A phenylalanine in a surface loop is the most distinctive residue of this site, an aromatic ring among neighbours that include several arginines and a lysine. The target is a transcription factor zinc-finger domain-containing protein from Xanthomonadales, possibly just one domain of it. All structures and binding outcomes here were computed, and none was measured.

Target sequence: MASLCPYCKDRELNPTRIEQSLPALGCEHCGGTLLSLVSYRHWRERQPAQDDATADAPIEVKDTPLALQCPKCDRFMSKFRLTADTRNHVDLCVHCDEVWLDNGEWHLIDRLALAGSLTRVFTQPWQLHVRHVEAERRAEERWADRLGDDYDRARELQTWLRDNPNARDVLTYLQQVLDDLPR

Starting design, a 72-residue minibinder: PKLSELSEEELIALVKDLVEEFKNSDDYDAIKNYMNFIEEDDVEDFIAYFIGLYKGHKEQILKVLKKNGVTI

The predicted pose of the binder on its target:
Amino acid sequence: MASLCPYCKDRELNPTRIEQSLPALGCEHCGGTLLSLVSYRHWRERQPAQDDATADAPIEVKDTPLALQCPKCDRFMSKFRLTADTRNHVDLCVHCDEVWLDNGEWHLIDRLALAGSLTRVFTQPWQLHVRHVEAERRAEERWADRLGDDYDRARELQTWLRDNPNARDVLTYLQQVLDDLPR
Amino acid sequence: PKLSELSEEELIALVKDLVEEFKNSDDYDAIKNYMNFIEEDDVEDFIAYFIGLYKGHKEQILKVLKKNGVTI
């Protein structure tokens, strides 16, 4: 029985190789690939030491926000963020251990130096780290919006306070000054 | 109101009912995991995810939509 592309729904997945070496199933229509973690782990054990992440020109990488069903079992796959620096997800069927990669996402994984450690992405500590970094970024954006033109000066003060052994006393003093200001 | 016309508050309520509807489903963990990444400014991504769920679980999704007075 042929596996169907989870994105296109009506297209068969065909045998292919990621970078001519890693066996997978591919959709010729959308360019997505289905990668078994068993095949990935076997391939990984035979790879030389990984290169460092590159800073080459950006590549265009598809990310699909749609809920996708596993081509093998029809259960919805879980989306995992690659890093906090991109919005890209990879889809994993936790039942079948199959990974769905949208077109171009393997190249992104390789550029992020994750090709040798892809399974770490699927761990709870990794995902909690991504959520934490994202939450800090969003909180910082809210401060920047709230403070407007004063944001840069506030950041300079924050840096100065971070290095200041009297930081708590400085903040107490400034709060007292603020409490005494006319409304 | 149509799905694309929901206020932020209505969208949050819909998300909560969606998670509850699938609570005993084999798909629960996948749906809950995605909803943990949804923020207020991700409405377009949520709509796309929801369309994917609708294609896979039409009857359950229609139940949630009807409960919330929402149409596609």
């Amino acid at each position: 029985m042929a596996s169907l592309c989870p994105y296109c729904k009506d297209r068969e997945l065909n045998p292919t190789r990621i970078e001519q070496s890693l066996p997978a199933l591919g959709c010729e229509h959308c360019g997505g690939t289905l990668l078994s973690l068993v095949s990935y782990r076997h391939w990984r054990e035979r790879q030389p030491a990984q290169d460092d992440a590159t800073a080459d020109a950006p590549i265009e990488v598809k990310d699909t926000p749609l809920a996708l069903q596993c081509p093998k079992c029809d259960r919805f796959m879980s989306k995992f963020r690659l890093t906090a620096d991109t919005r890209n997800h990879v889809d994993l069927c936790v039942h079948c251990d199959e990974v769905w990669l949208d077109n171009g996402e393997w190249h992104l994984i390789d550029r992020l130096a994750l090709a040798g450690s892809l399974t770490r992405v699927f761990t709870q500590p990794w995902q909690l780290h991504v959520r934490h970094v994202e939450a800090e970024r969003r909180a910082e954006e809210r401060w920047a919006d709230r403070l407007g033109d004063d944001y840069d000066r506030a950041r300079e003060l924050q840096t100065w306070l971070r290095d200041n052994p009297n930081a708590r006393d400085v903040l107490t003093y400034l709060q007292q000054v603020l409490d005494d200001l006319p409304r | 109101p149509k799905l694309s016309e929901l206020s932020e508050e209505e969208l949050i309520a819909l998300v909560k009912d969606l998670v509850e509807e699938f609570k005993n489903s084999d798909d629960y963990d996948a749906i809950k995991n995605y909803m943990n990444f949804i923020e207020e400014d991700d409405v377009e991504d949520f709509i796309a995810y929801f369309i994917g769920l609708y294609k896979g679980h039409k009857e359950q999704i229609l139940k949630v939509l009807k409960k919330n007075g929402v149409t596609i």

At the start, the binder's Asp27, Ala30, Leu53 and His57 surrounded that ring, the target's Phe76. The binder's second helix ran past the target's Lys79 towards Arg131 and Arg138, and its third lay against the target's Pro65 and Ala67. Each round changed the reference, meaning the best design so far, which was initially the starting design.

## Round 1: Ile51

As I read the prediction, changing isoleucine 51 to arginine was a gain for binding. Ile51, in the third helix, had only grazed the target's Leu66, and arginine made no lasting contact. The binder's Glu39 and Asp42 also lost their contacts with the target's Arg138, so the interface did not explain the gain. Arg51 was carried forward.

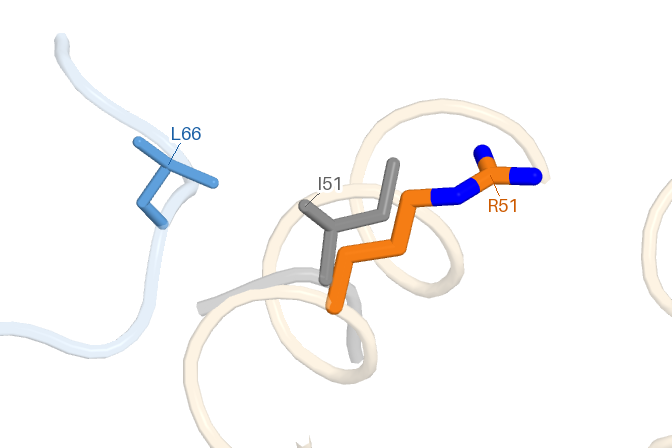
Isoleucine 51 to arginine near the target's Leu66, with the old side chain gray, the new one orange and the target blue. In every panel, a dashed line is a polar contact in that particular model; the description keeps to bonds found in a majority of the models.

## Round 2: Asp42

By the model's reckoning, changing aspartate 42 to proline gave about as good a binder as the reference. This loop residue traded a salt bridge with the target's Arg87 for packing against it. The binder's Glu40 gained contact with the target's Glu134, while the binder's Asp45 came near the target's like-charged Asp63. The charge at 42 seemed dispensable, and the reference stood.

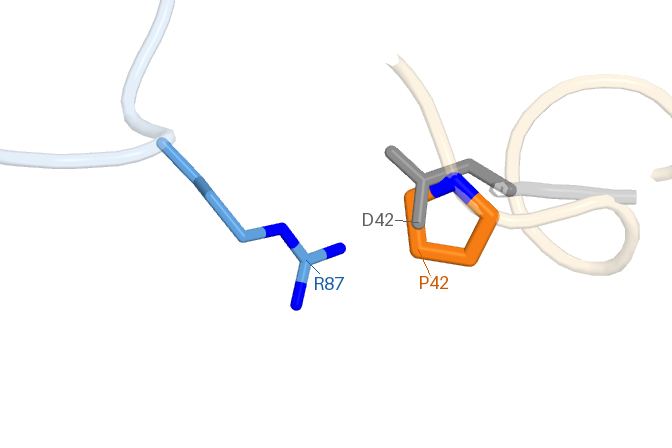
Aspartate 42 to proline, beside the target's Arg87.

## Round 3: Phe37, Ala48 and Tyr49

The binder with phenylalanine 37 changed to methionine, alanine 48 to aspartate and tyrosine 49 to glutamate was predicted to underperform the reference badly. Phe37 had rested on the target's Gln127 and Arg131, Ala48 on its Pro65, and Tyr49 on its Ala67 and Lys79. The variant could not be placed reliably and was dropped. Removing both aromatic rings plausibly cost too much packing, though no single change could be blamed.

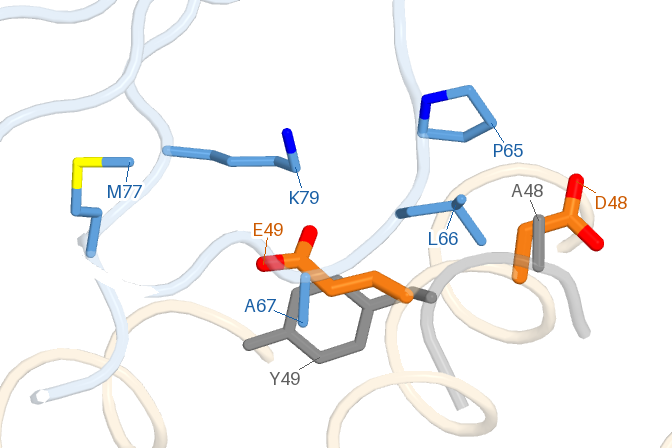
Tyrosine 49 to glutamate and alanine 48 to aspartate, with the target's Pro65, Leu66, Ala67, Met77 and Lys79.

## Round 4: Asp26

Changing aspartate 26 to tyrosine left the modelled hold on the target neither tighter nor looser. This loop residue still packed against the target's Arg75 but gave up the salt bridge. New bridges, from the binder's Glu40 to the target's Arg81 and from the binder's Asp41 to the target's Arg87, may have compensated. The reference kept Asp26.

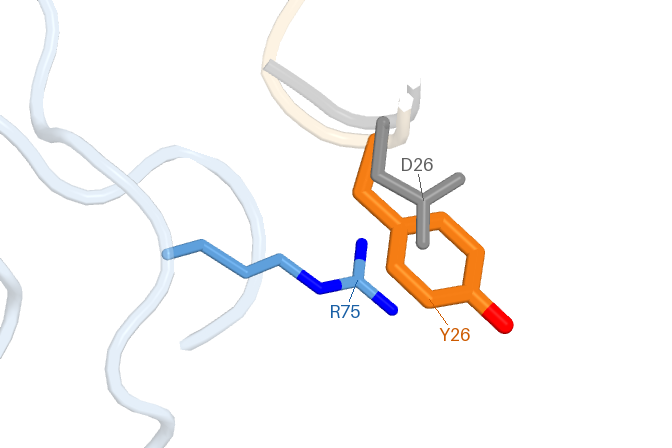
Aspartate 26 to tyrosine, next to the target's Arg75.

## Round 5: Gly56

I read the change of glycine 56 to leucine as a predicted loss for binding. Glycine, in the third helix, had scarcely reached the target's Gln69 and Phe76, whereas leucine lay against both. Added contact evidently was not enough, and leucine may have been too large for the space. It was not kept.

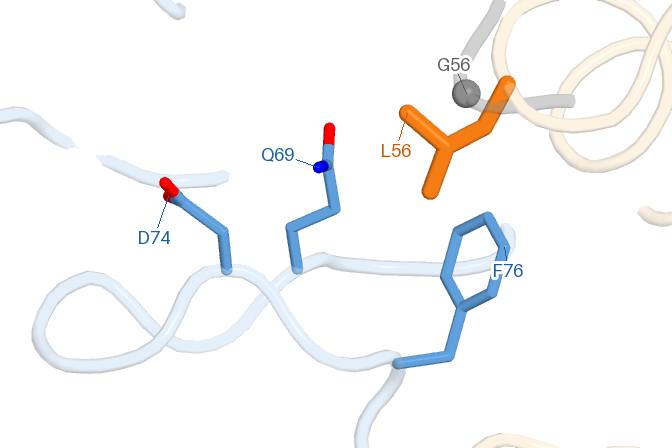
Glycine 56 to leucine, with the target's Gln69, Asp74 and Phe76.

## Round 6: Asp27 and Asp29

Changing aspartate 27 to glycine and aspartate 29 to tyrosine made a far weaker binder than the reference, according to the model. Asp27, early in the second helix, had packed against the target's Phe76 and hydrogen-bonded to its backbone, while Asp29 only brushed the target's Ser78. No trustworthy binding mode emerged, and both changes were discarded. Glycine cannot supply that side-chain bond and tends to loosen helices, making it my suspect, but neither change was tested alone.

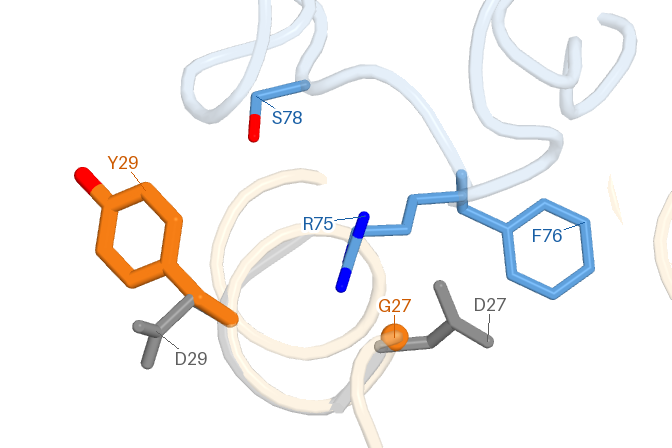
Aspartate 27 to glycine and aspartate 29 to tyrosine, with the target's Arg75, Phe76 and Ser78.

## Round 7: Glu40 and Gly52

With glutamate 40 changed to aspartate and glycine 52 to asparagine, the binder roughly matched the reference in the prediction. Glu40 had leaned on the target's Arg138. Aspartate formed salt bridges with that residue and Arg81, but sat near the target's acidic Glu134. Asn52 packed against the target's Leu66 and Ala67, which glycine had hardly reached, and hydrogen-bonded to the Ala67 backbone.

Meanwhile, the binder's Leu53 left the target's Ala67, and the backbone hydrogen bond from the binder's Asn36 to the target's Arg131 disappeared. Gains and losses apparently cancelled, and the reference stayed.

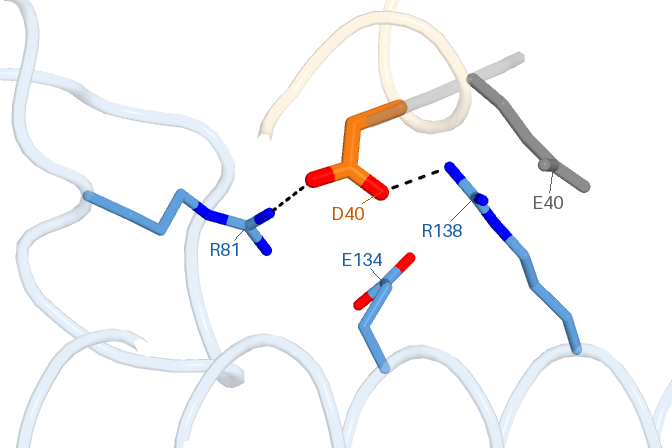
Glutamate 40 to aspartate, with the old binder laid onto the new pose beside the target's Arg81, Glu134 and Arg138.

## Round 8: Glu10, Ala48 and Ile61

Changing glutamate 10 to aspartate, alanine 48 to glutamate and isoleucine 61 to phenylalanine loosened the computed hold. Positions 10 and 61, in the first and fourth helices, had no stable target contact before or after, and position 48 stayed on the target's Pro65. The binder's Asn36 lost its backbone hydrogen bond to the target's Arg131, but the contacts did not single out a cause. The set was dropped.

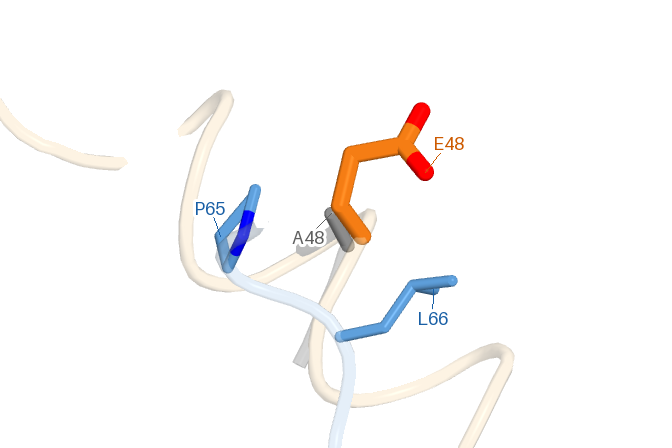
Alanine 48 to glutamate, with the target's Pro65 and Leu66.

## Round 9: Leu53

To my eye, the prediction made leucine 53 to isoleucine a large loss for binding. Leu53 had packed from the third helix against the target's Ala67 and Phe76, and the variant found no dependable pose. Isoleucine is similarly hydrophobic but branches next to the backbone, so this spot was probably sensitive to shape. Leu53 remained.

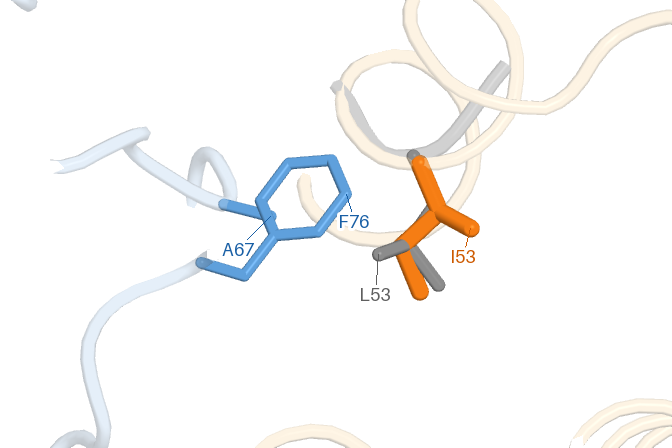
Leucine 53 to isoleucine, with the target's Ala67 and Phe76.

## Round 10: Tyr34 and Leu53

The model judged the variant changing tyrosine 34 to glutamine and leucine 53 to asparagine a much weaker binder than the reference. Tyr34 had lain against the target's Lys79, and Leu53 against its Ala67 and Phe76. The complex could no longer be modelled with confidence. Both changes put polar amides where larger, more hydrophobic side chains had packed, so either could have been responsible. Neither was kept.

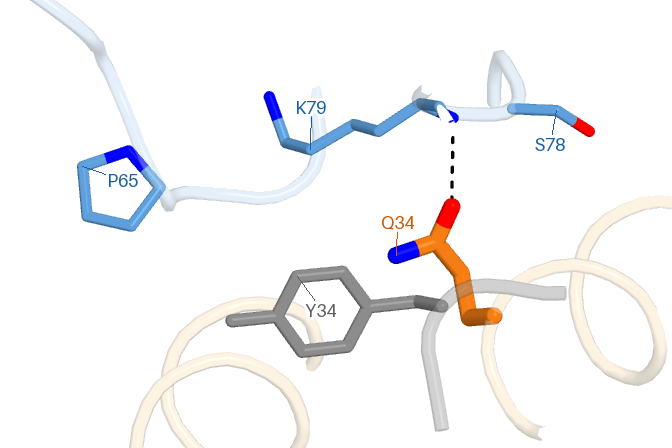
Tyrosine 34 to glutamine, with the target's Pro65, Ser78 and Lys79.

## Round 11: Ala48

The binder with only alanine 48 changed to glutamate was predicted to outbind the reference. Like alanine, glutamate packed from the third helix against the target's Pro65. Further away, the binder's Glu39 regained contact with the target's Arg138, and the binder's Asp42 regained its salt bridge there. The benefit may have come from a small shift in pose, or from extra negative charge near a basic surface.

Glu48 was carried forward. Since round 8 had used the same reference, its loss probably arose from the changes at 10 or 61, alone or in combination.

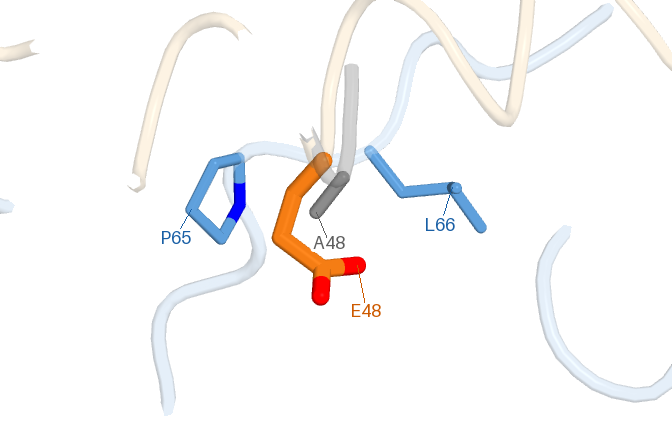
Alanine 48 to glutamate, beside the target's Pro65 and Leu66.

## Round 12: Tyr34

Changing tyrosine 34 to isoleucine left the predicted hold looser. Tyrosine had reached from the second helix to the target's Lys79, while isoleucine made no persistent contact. The binder's Phe37 moved off the target's Gln127 and Arg131 and onto its Lys79 and His89. I inferred that the tyrosine ring both covered the lysine's hydrocarbon stem and helped keep Phe37 in place. Tyr34 stayed.

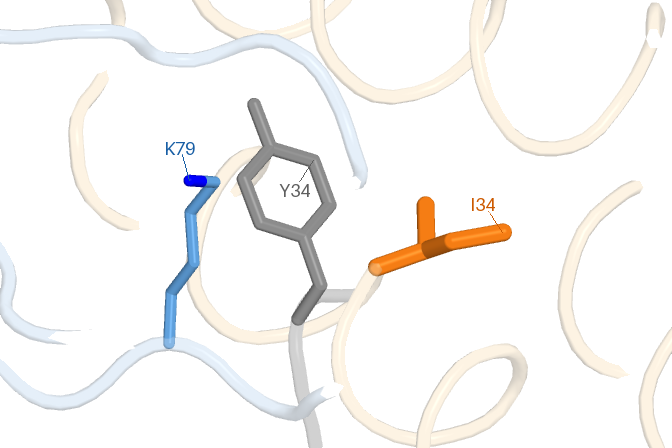
Tyrosine 34 to isoleucine, near the target's Lys79.

## Round 13: Phe37 and Asp41

I saw a predicted gain for binding in changing phenylalanine 37 to tryptophan and aspartate 41 to isoleucine. Phe37 had touched the target's Gln127 and Arg131, and tryptophan spanned its Arg81, Val130 and Arg131. A broad ring suits arginine's flat charged group and valine's nonpolar surface.

Asp41, in a loop, had formed a salt bridge with the target's Arg138 but lay close to the target's acidic Glu141. Isoleucine removed both the attraction and the repulsion, only skimming Arg138. The binder's Glu40 gained packing on the target's Glu134 and Ala135, and took over from the binder's Glu39 at Arg138 with a backbone hydrogen bond. Both changes were carried forward, and the credit could not be divided.

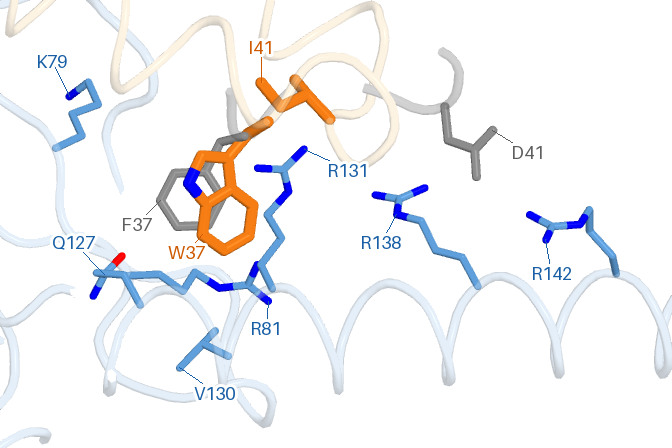
Phenylalanine 37 to tryptophan and aspartate 41 to isoleucine, with target residues including Arg81, Val130, Arg131 and Arg138.

## Round 14: Asp42, Leu53 and Gly56

By the model's account, changing aspartate 42 to proline, leucine 53 to methionine and glycine 56 to valine gave a stronger binder than the reference. Proline exchanged salt bridges with the target's Arg87 and Arg138 for packing on Arg87. Methionine kept the target's Phe76 but released its Ala67, and valine settled against its Gln69 and Phe76, which glycine had only grazed. The binder's Ile31 also joined the cluster around that ring.

Flexible, unbranched methionine may have fitted where isoleucine had not, and valine may have filled a gap too small for leucine. Proline alone had been neutral on an earlier reference, but none of the changes was isolated here. All were carried forward.

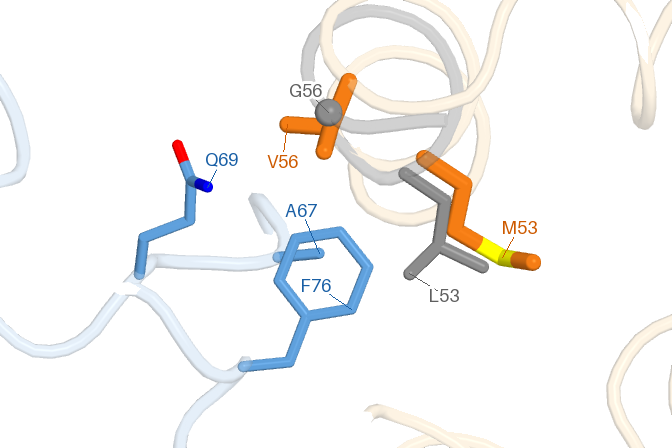
Leucine 53 to methionine and glycine 56 to valine, with the target's Ala67, Gln69 and Phe76.

## Round 15: Ile38

With isoleucine 38 changed to lysine, the binder was predicted to fall far short of the reference. Ile38, in the second helix, had made no regular target contact, yet the variant had no credible pose. Lost contacts could not explain this. Isoleucine may have supported the binder's own fold, or the positive charge may have clashed with the target's arginines. Ile38 was retained.

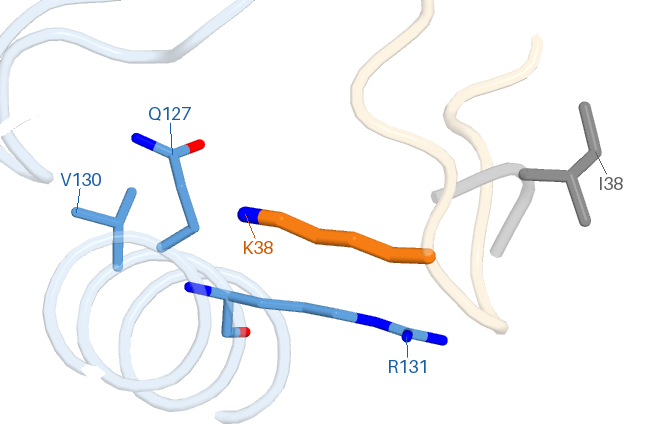
Isoleucine 38 to lysine, with the variant laid onto the earlier design's pose near the target's Gln127, Val130 and Arg131.

## The final design

The best design came from round 14 and carried Trp37, Ile41, Pro42, Glu48, Arg51, Met53 and Val56. It was predicted to bind far better than the start, with a confidently modelled interface.

Final sequence: PKLSELSEEELIALVKDLVEEFKNSDDYDAIKNYMNWIEEIPVEDFIEYFRGMYKVHKEQILKVLKKNGVTI

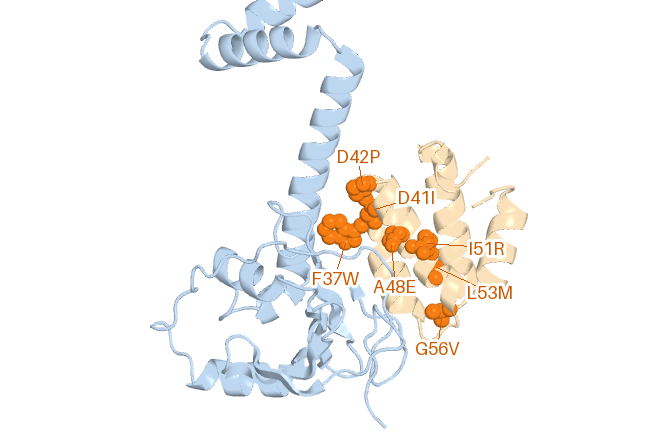
The whole final complex, with the target pale blue, the binder pale orange and side chains that differ from the start as orange spheres.

## What this target wanted

The predictions favored a close-fitting, largely hydrophobic cluster around the target's Phe76. The binder's Ala30, Ile31, Met53, Val56 and His57 enclosed it, with Asp27 hydrogen-bonding to its backbone. Leucine or methionine suited position 53, and valine at 56 belonged to the best combination.

They also favored aromatic rings against the target's long basic side chains: the binder's Tyr34 and Tyr49 on Lys79, and Trp37 on Arg81, Val130 and Arg131. The binder's Asn33 bonded to the target's Lys79 backbone. Acids served at binder positions 40, 45 and 48, facing the target's Arg131, Arg87 and Pro65 respectively, whereas those at 26, 41 and 42 appeared replaceable. Arginine was preferred to isoleucine at 51, for no visible reason.

The predictions argued against isoleucine at binder positions 34 or 53, leucine at 56 and lysine at 38. Combinations that removed Asp27, stripped the rings from 37 and 49, or put polar amides at 34 and 53 also fared badly. Extra contacts and salt bridges were unreliable guides to predicted binding, and side-chain shape appeared to matter more.